The target is an RNA-binding protein from Planctomycetota, or possibly one domain of it.

Target sequence: MAGKMKSMSEILGELVPKLRPKGSKTQQRLWEAWKDAIGREKAGYTKISAFRKGTLHVEVESPAMLQEITGMNKTRIKEAMTGKLKGVFLADIRLKLAKD

Starting design, a 94-residue helical minibinder: SEIEEKIKKLSKSFKLEKIKEVILEIIKEGFKSGLPFAKYIIILYEKVKKSGKGMYNVIKALEELKKEEDEKIKKEIKALEDFFYEIFDPDFNN

The predicted pose of the binder on its target:
């Protein structure tokens, strides 16, 4: 029973969704660089789900779009993004199909 | 409160030792009541999120405290470490 008292772990878990910024400066800069690198039309089928230790995690809306973006030159995309992201270390991009 | 004043003073340099002190005091208050704990975590987060040094040193402080402190607060330190890793989108430029 989530009774009368909450543990510190429970309190912290409830804070995450309230505090995690959707428009953080780094997240916004990553999004703009991503859109510029792959094109706005394709980017509309994607969502950045995380940026962790230099790895950009991107969810792609459909298998067809995932295949299209995977076929693009990943090295060129990383170089284009790095050029726009002064002060942010981008090492890798991981794509996966979005789940419901 | 004394904890809030300590957090305000962090903005000058975000010194590792001061962050460790603040974290331990916040954990101590959390054993008394959950409401002050959440408030102080929010205030600390809002202060340090504006600085790469601040964010890095919060993680560093938690790593060091996890090694230095005894078993009875290690769980809380680990939970805070996991929380700040998640909330910061941890970007440690090495």
């Amino acid at each position: 029973m989530a009774g009368k008292m909450k543990s510190m772990s429970e309190i912290l878990g409830e804070l995450v969704p309230k505090l995690r910024p959707k428009g953080s400066k780094t997240q916004q800069r990553l999004w703009e660089a991503w859109k510029d690198a792959i094109g706005r039309e394709k980017a509309g089928y994607t969502k950045i789900s995380a940026f962790r230790k230099g790895t950009l995690h991107v969810e792609v809306e459909s298998p067809a779009m995932l295949q299209e973006i995977t076929g693009m030159n990943k090295t060129r995309i990383k170089e284009a993004m790095t050029g726009k992201l002064k002060g942010v270390f981008l090492a890798d991009i991981r794509l996966k199909l979005a789940k419901d | 409160s004394e904890i809030e004043e300590k957090i305000k003073k962090l903005s000058k340099s975000f010194k590792l030792e001061k962050i460790k002190e603040v974290i331990l005091e916040i954990i101590k208050e959390g054993f008394k009541s959950g409401l002050p704990f959440a408030k102080y975590i929010i205030i600390l987060y809002e202060k340090v999120k504006k600085s790469g040094k601040g964010m890095y040193n919060v993680i560093k402080a938690l790593e060091e405290l996890k090694k230095e402190e005894d078993e009875k607060i290690k769980k809380e330190i680990k939970a805070l470490e996991d929380f700040f890793y998640e909330i910061f989108d941890p970007d440690f430029n090495n």

The site includes a helical stretch of the target bearing the hydrophobic M8, I11, L12, L15, V16 and L19, followed by R20 in a loop and Q27 and L30 in another helix. It also takes in a strand around F51 and a loop that includes K86, G87, V88 and F89. All structures and outcomes here are computed, not measured. The starting design has no reliably predicted placement on the target.

Logged F83Y. Predicted affinity for the target: worsened. The substitution adds a hydroxyl to an aromatic ring in binder helix 5. Neither version docks with confidence, so contacts cannot explain the decline. F83 stays.

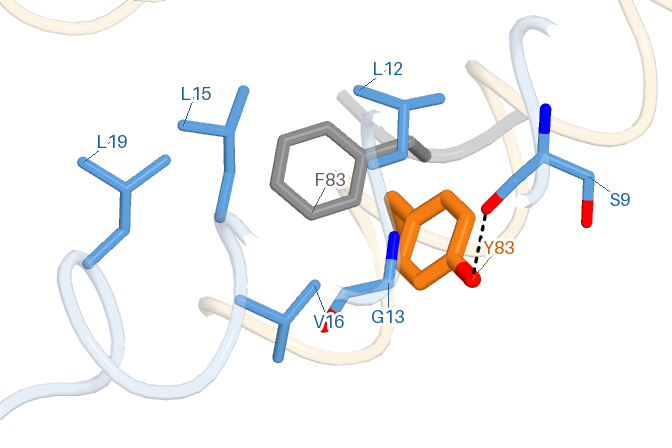
F83Y near target L12, L15, V16 and L19, with the old side chain in gray, the new one in orange and target residues in blue. Only one of the repeated predictions is pictured each time, with dashes for its possible hydrogen bonds; the text follows the consensus of the predictions, so the two can differ.

K78E, when placed in the starting design, leaves predicted binding about where it was. Reversing this charge on binder helix 5 does not settle how the two chains meet, and the substitution is dropped.

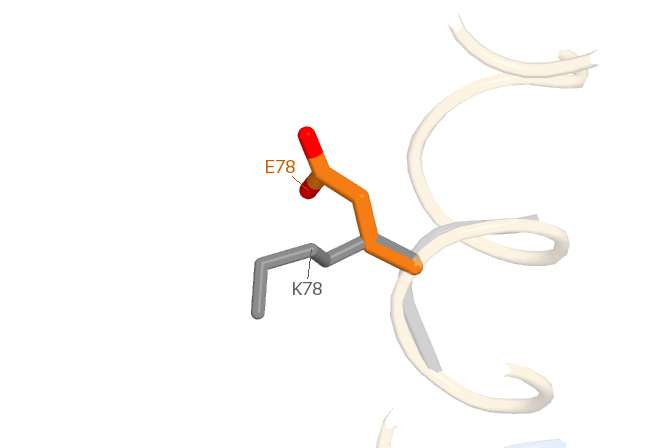
K78E, with the old binder laid onto the new pose and no target residue close enough to draw.

Given E86M, the mutant is expected to roughly equal the starting design in binding the target. An acid on binder helix 5 becomes a flexible hydrophobic residue, but the placement remains uncertain. E86 stays.

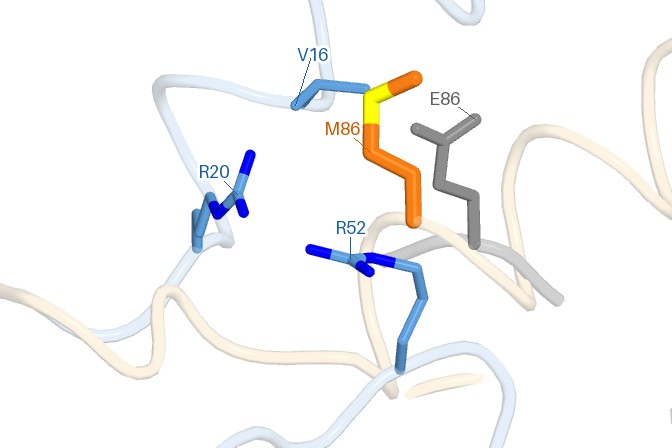
E86M with target V16, R20 and R52.

Under L80N, the modelled interface becomes weaker, again with no dependable pose to inspect. Asparagine is polar and a poorer helix former than leucine, and either property could be costly in binder helix 5. L80 stays.

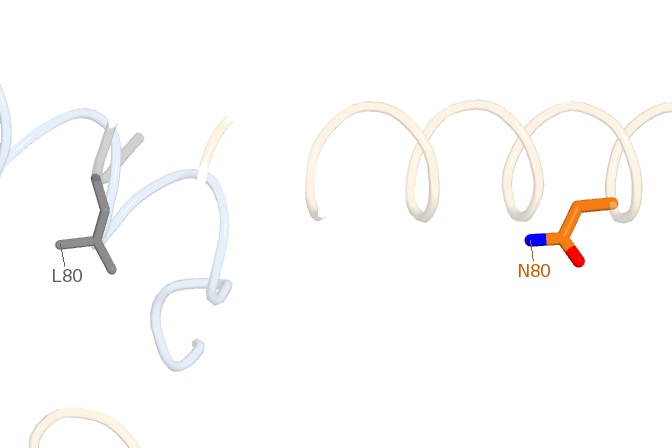
L80N, with the old binder superposed on the new pose and no target residue within drawing range.

Logged I87L. Predicted affinity for the target: improved. The binder now docks with confidence, and L87 in helix 5 rests against target V16, L19 and R20. The two side chains are the same size, so shape probably matters: leucine branches farther from the backbone, which suits a helix and may fit this patch better. This mutant becomes the best design so far.

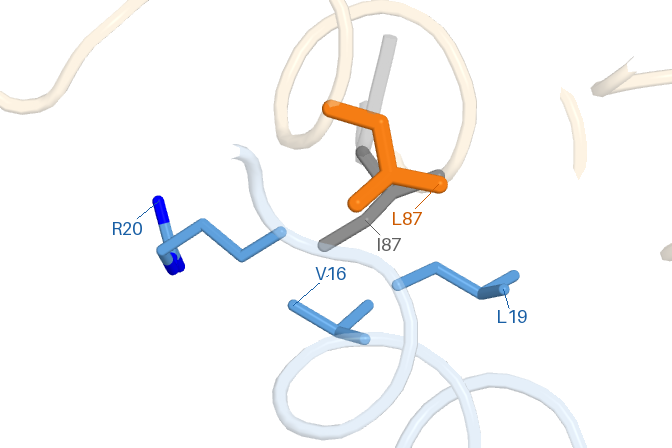
I87L with target V16, L19 and R20.

F88Q/D91Y, when placed in the best design so far, favorably shifts predicted binding. In binder helix 5, F88 lies against target F89, whereas Q88 hydrogen-bonds to that residue's backbone and touches target F51 and V88. In the following loop, D91 only grazes target R20, while Y91 leans on it and forms a hydrogen bond.

Elsewhere, binder G52 gains a backbone hydrogen bond with target G87, and binder P90 reaches target L30. Binder M55, E86 and D89 lose their packing against target G87, R20 and K53, respectively. The new hydrogen bonds may outweigh these losses, but neither substitution can be credited alone. Both are carried forward.

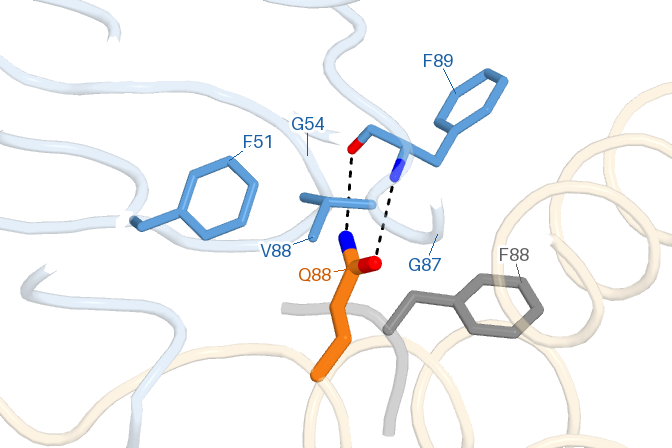
F88Q with target F51, G54, G87, V88 and F89.

Given L87H, the mutant is expected to fall far short of the best design so far in binding. Leucine's fit against target V16, L19 and R20 gives way to an uncertain pose. A polar imidazole is probably a poor partner for this largely aliphatic surface. L87 stays.

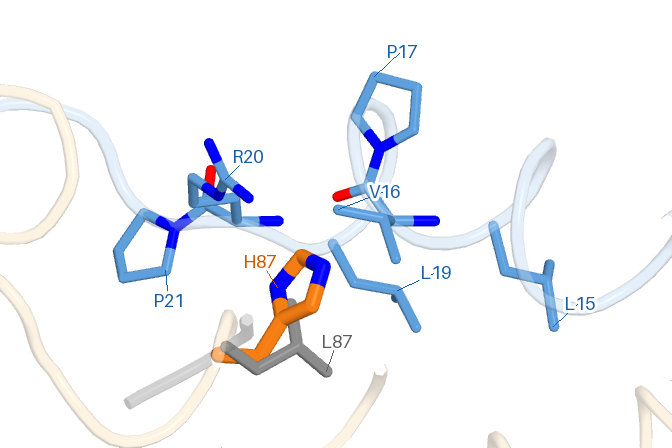
L87H, with the mutant laid onto the earlier design's pose beside target V16, L19, R20 and their neighbors.

Under L87W, the predicted interface becomes weaker, and the binder again cannot be placed reliably. Tryptophan costs less than histidine, perhaps because it is more hydrophobic, but its broad ring does not stand in for leucine against target V16, L19 and R20. Taken with isoleucine, these results suggest that the position is selective for shape as well as hydrophobicity. L87 is retained.

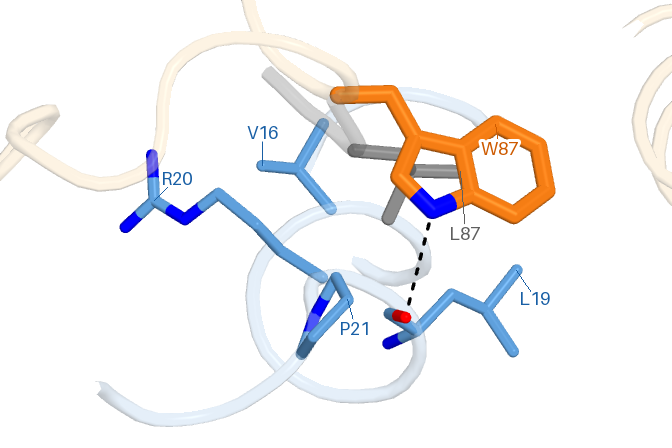
L87W with target V16, L19, R20 and P21.

Logged Y91S. Predicted affinity for the target: roughly maintained. Tyrosine's hydrogen bond and packing with target R20 disappear, and the serine backbone hydrogen-bonds to target Q27. One interaction may offset the other, which suggests the ring is dispensable in this setting. With no clear gain, Y91 stays.

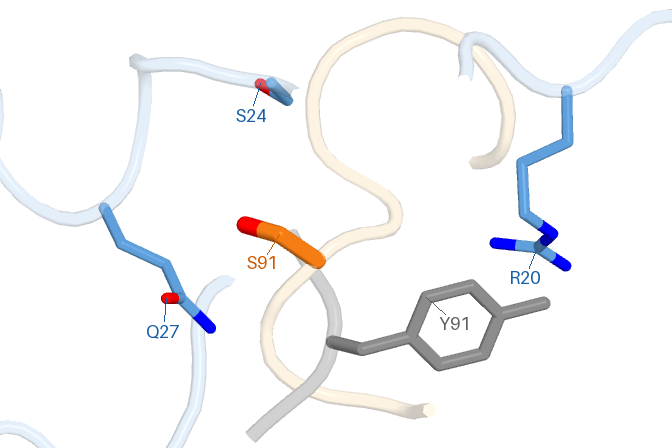
Y91S with target R20, S24 and Q27.

I41K, when placed in the best design so far, shifts predicted binding sharply for the worse. I41 on binder helix 3 nestles against target L12 and L15, while the lysine mutant has no trustworthy docking. The likely penalty is burying a charge against leucines that cannot compensate for it. I41 stays.

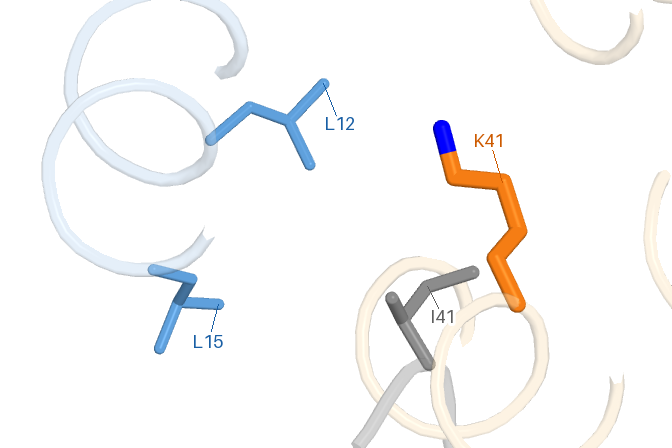
I41K with target L12 and L15.

Given G30Y, the mutant is expected to bind about as well as the best design so far. G30 in binder helix 2 just brushes target M8. Tyrosine contacts target S7 and M8 and hydrogen-bonds to the M8 backbone, and binder A79 and L80 also reach M8. However, binder I27 loses target M8, and binder I41 and F83 lose target L15. The packing appears to be redistributed without net benefit, and G30 stays.

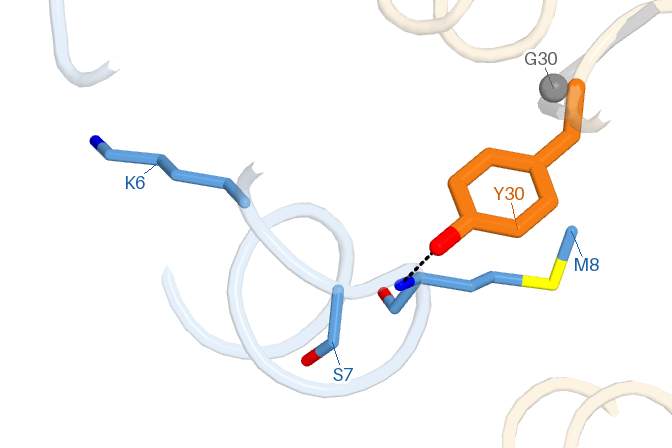
G30Y with target K6, S7 and M8.

Under I59M, the modelled interface becomes much stronger. Both side chains contact target F89 from binder helix 4, so the differences in contacts lie elsewhere. Binder M55 now meets target G87 and V88, and binder Y91 meets target Q27. Lost are the backbone hydrogen bond from binder G52 to target G87, binder A79's contact with target S9, and binder D82's salt bridge with target K53.

Flexible, unbranched methionine may conform better to the aromatic ring and let its neighbors settle against the target loop, though the contacts alone do not account for the size of the gain. M59 is carried forward.

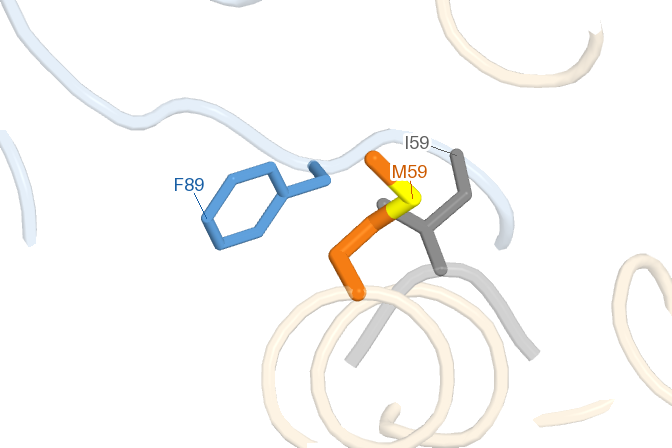
I59M with target F89.

Logged V58L. Predicted affinity for the target: improved. Neither residue at this position in binder helix 4 keeps a consistent contact with the target, and the only other change is that binder F83 leaves target L19. The contacts do not explain the result, although better internal packing or leucine's greater helix propensity might. L58 is carried forward.

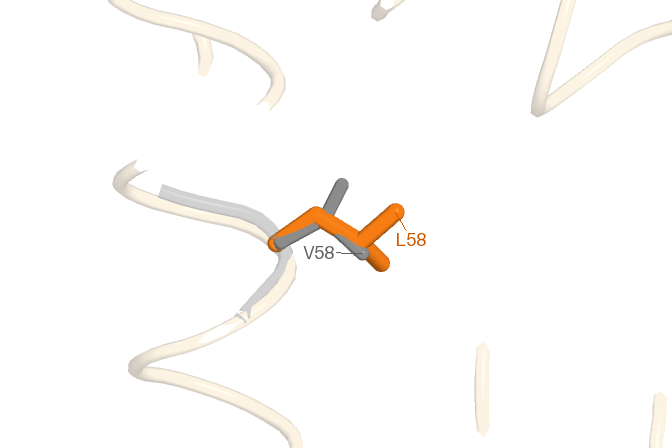
V58L, with no target residue near enough to be shown.

F31Y/G52L/F92M, when placed in the best design so far, moves predicted binding in a favorable direction. In binder helix 2, Y31 keeps phenylalanine's contact with target M8. Loop residue G52 only skims target K86, whereas L52 lies against both G83 and K86, and neighboring binder S51 gains a backbone hydrogen bond with target G87. Near the binder's end, M92 gives up the contact F92 makes with target R20. Closer engagement of the target loop is a plausible cause, but the substitutions are not separated here. All three are carried forward.

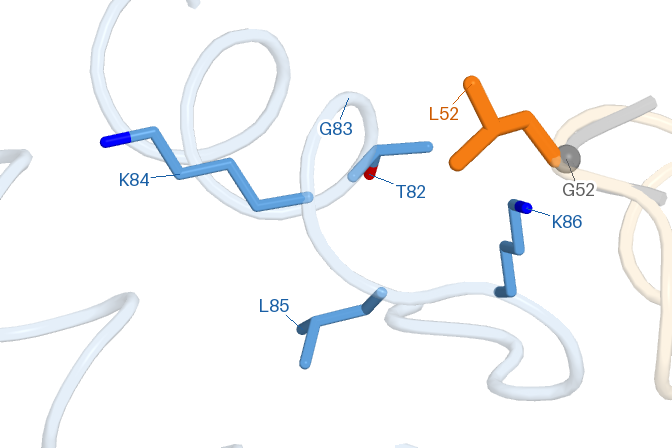
G52L with target residues T82 through K86.

Given G30E, the mutant is expected to fall short of the best design so far in binding. Glycine lightly touches target M5 and M8. Glutamate finds no lasting partner, and binder I27 and Y31 both come away from target M8. Since the larger tyrosine is tolerated here, charge beside a hydrophobic patch is a likelier problem than bulk. G30 stays.

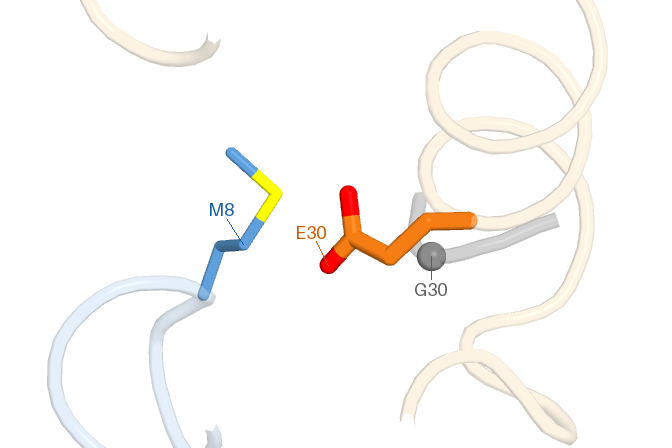
G30E with target M8.

Under L52D, the computed interface becomes neither clearly stronger nor weaker. Aspartate exchanges leucine's packing against target G83 and K86 for a salt bridge with K86, while binder K49 and S51 lose their backbone hydrogen bonds with target G87. Lysine offers both a hydrocarbon stem and a charged tip, and the ion pair may roughly repay what is lost. L52 stays.

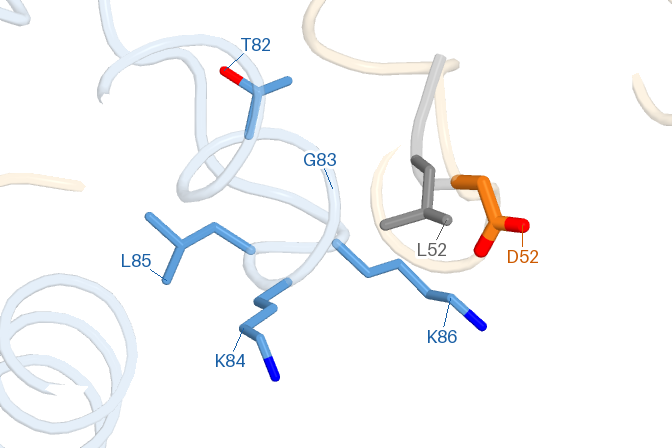
L52D with target T82, G83, K84, L85 and K86.

Logged D89Q. Predicted affinity for the target: greatly worsened. Either residue in this binder loop makes a backbone hydrogen bond to target R20, but its neighbors shift. Binder P90 loses its contact with target G23 and its backbone hydrogen bond to target Q27, and binder Y91 moves from target Q27 to R20. Aspartate often organizes the backbone just before a proline, so it may hold this loop in a shape that reaches the target helix. D89 stays.

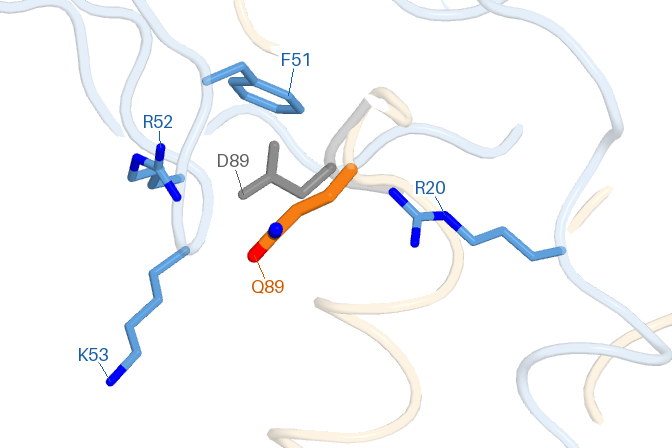
D89Q with target R20, F51, R52 and K53.

Y31R/F37L/F83K, when placed in the best design so far, causes a large unfavorable shift in predicted binding. R31 loses tyrosine's contact with target M8. In binder helix 3, F37 spans target M8, I11 and L12, while L37 reaches only M8. K83 keeps phenylalanine's contacts with target L12 and V16 but not L15. Binder I27 and Y45 also part from target M8 and L19, and the hydrogen bond between binder S51 and target G87 goes, although binder D89 gains target F51.

Removing aromatic surface and adding charge along a hydrophobic helix probably explains the drop, but no single substitution can be blamed. None is kept.

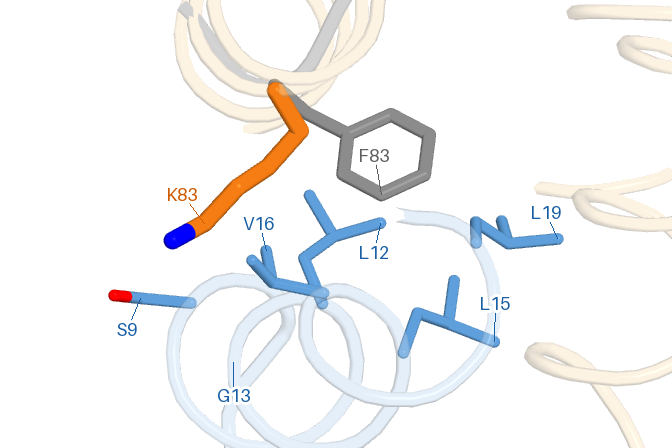
F83K with target L12, L15, V16 and L19.

The best design overall carries F31Y/G52L/V58L/I59M/I87L/F88Q/D91Y/F92M. It has a confidently modelled interface and is predicted to bind far better than the start.

Final sequence: SEIEEKIKKLSKSFKLEKIKEVILEIIKEGYKSGLPFAKYIIILYEKVKKSLKGMYNLMKALEELKKEEDEKIKKEIKALEDFFYELQDPYMNN

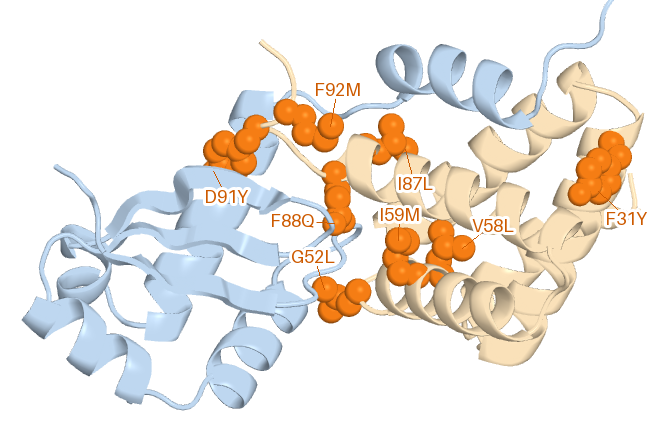
The final complex, with the target in pale blue, the binder in pale orange and side chains that differ from the start as orange spheres.

The predictions favor a broad hydrophobic face against the target helix from M8 to L19. Binder I27, Y31, F37, A38, I41, I42, Y45, L80 and F83 supply it, together with position 87, where leucine outperforms isoleucine, histidine and tryptophan. Beside this face, binder E86 forms a salt bridge with target R20.

Around target F89, the models favor methionine at binder position 59, accompanied by M55, Y56 and Y85, with leucine at the noncontacting position 58. The target loop's backbone offers hydrogen bonds, met by binder Q88 and the backbones of K49 and S51. The binder's terminal loop does better with aspartate than glutamine at 89, with P90 seated against target G23, T26, Q27, L30 and F51. There is more latitude at binder positions 30 (glycine or tyrosine), 52 (leucine or aspartate) and 91 (tyrosine or serine).

The predictions argue against charged or more polar residues at binder positions 41, 80 and 83, an acid at 30 and rings at 87. They also give little reward for a new contact that comes at the expense of existing packing.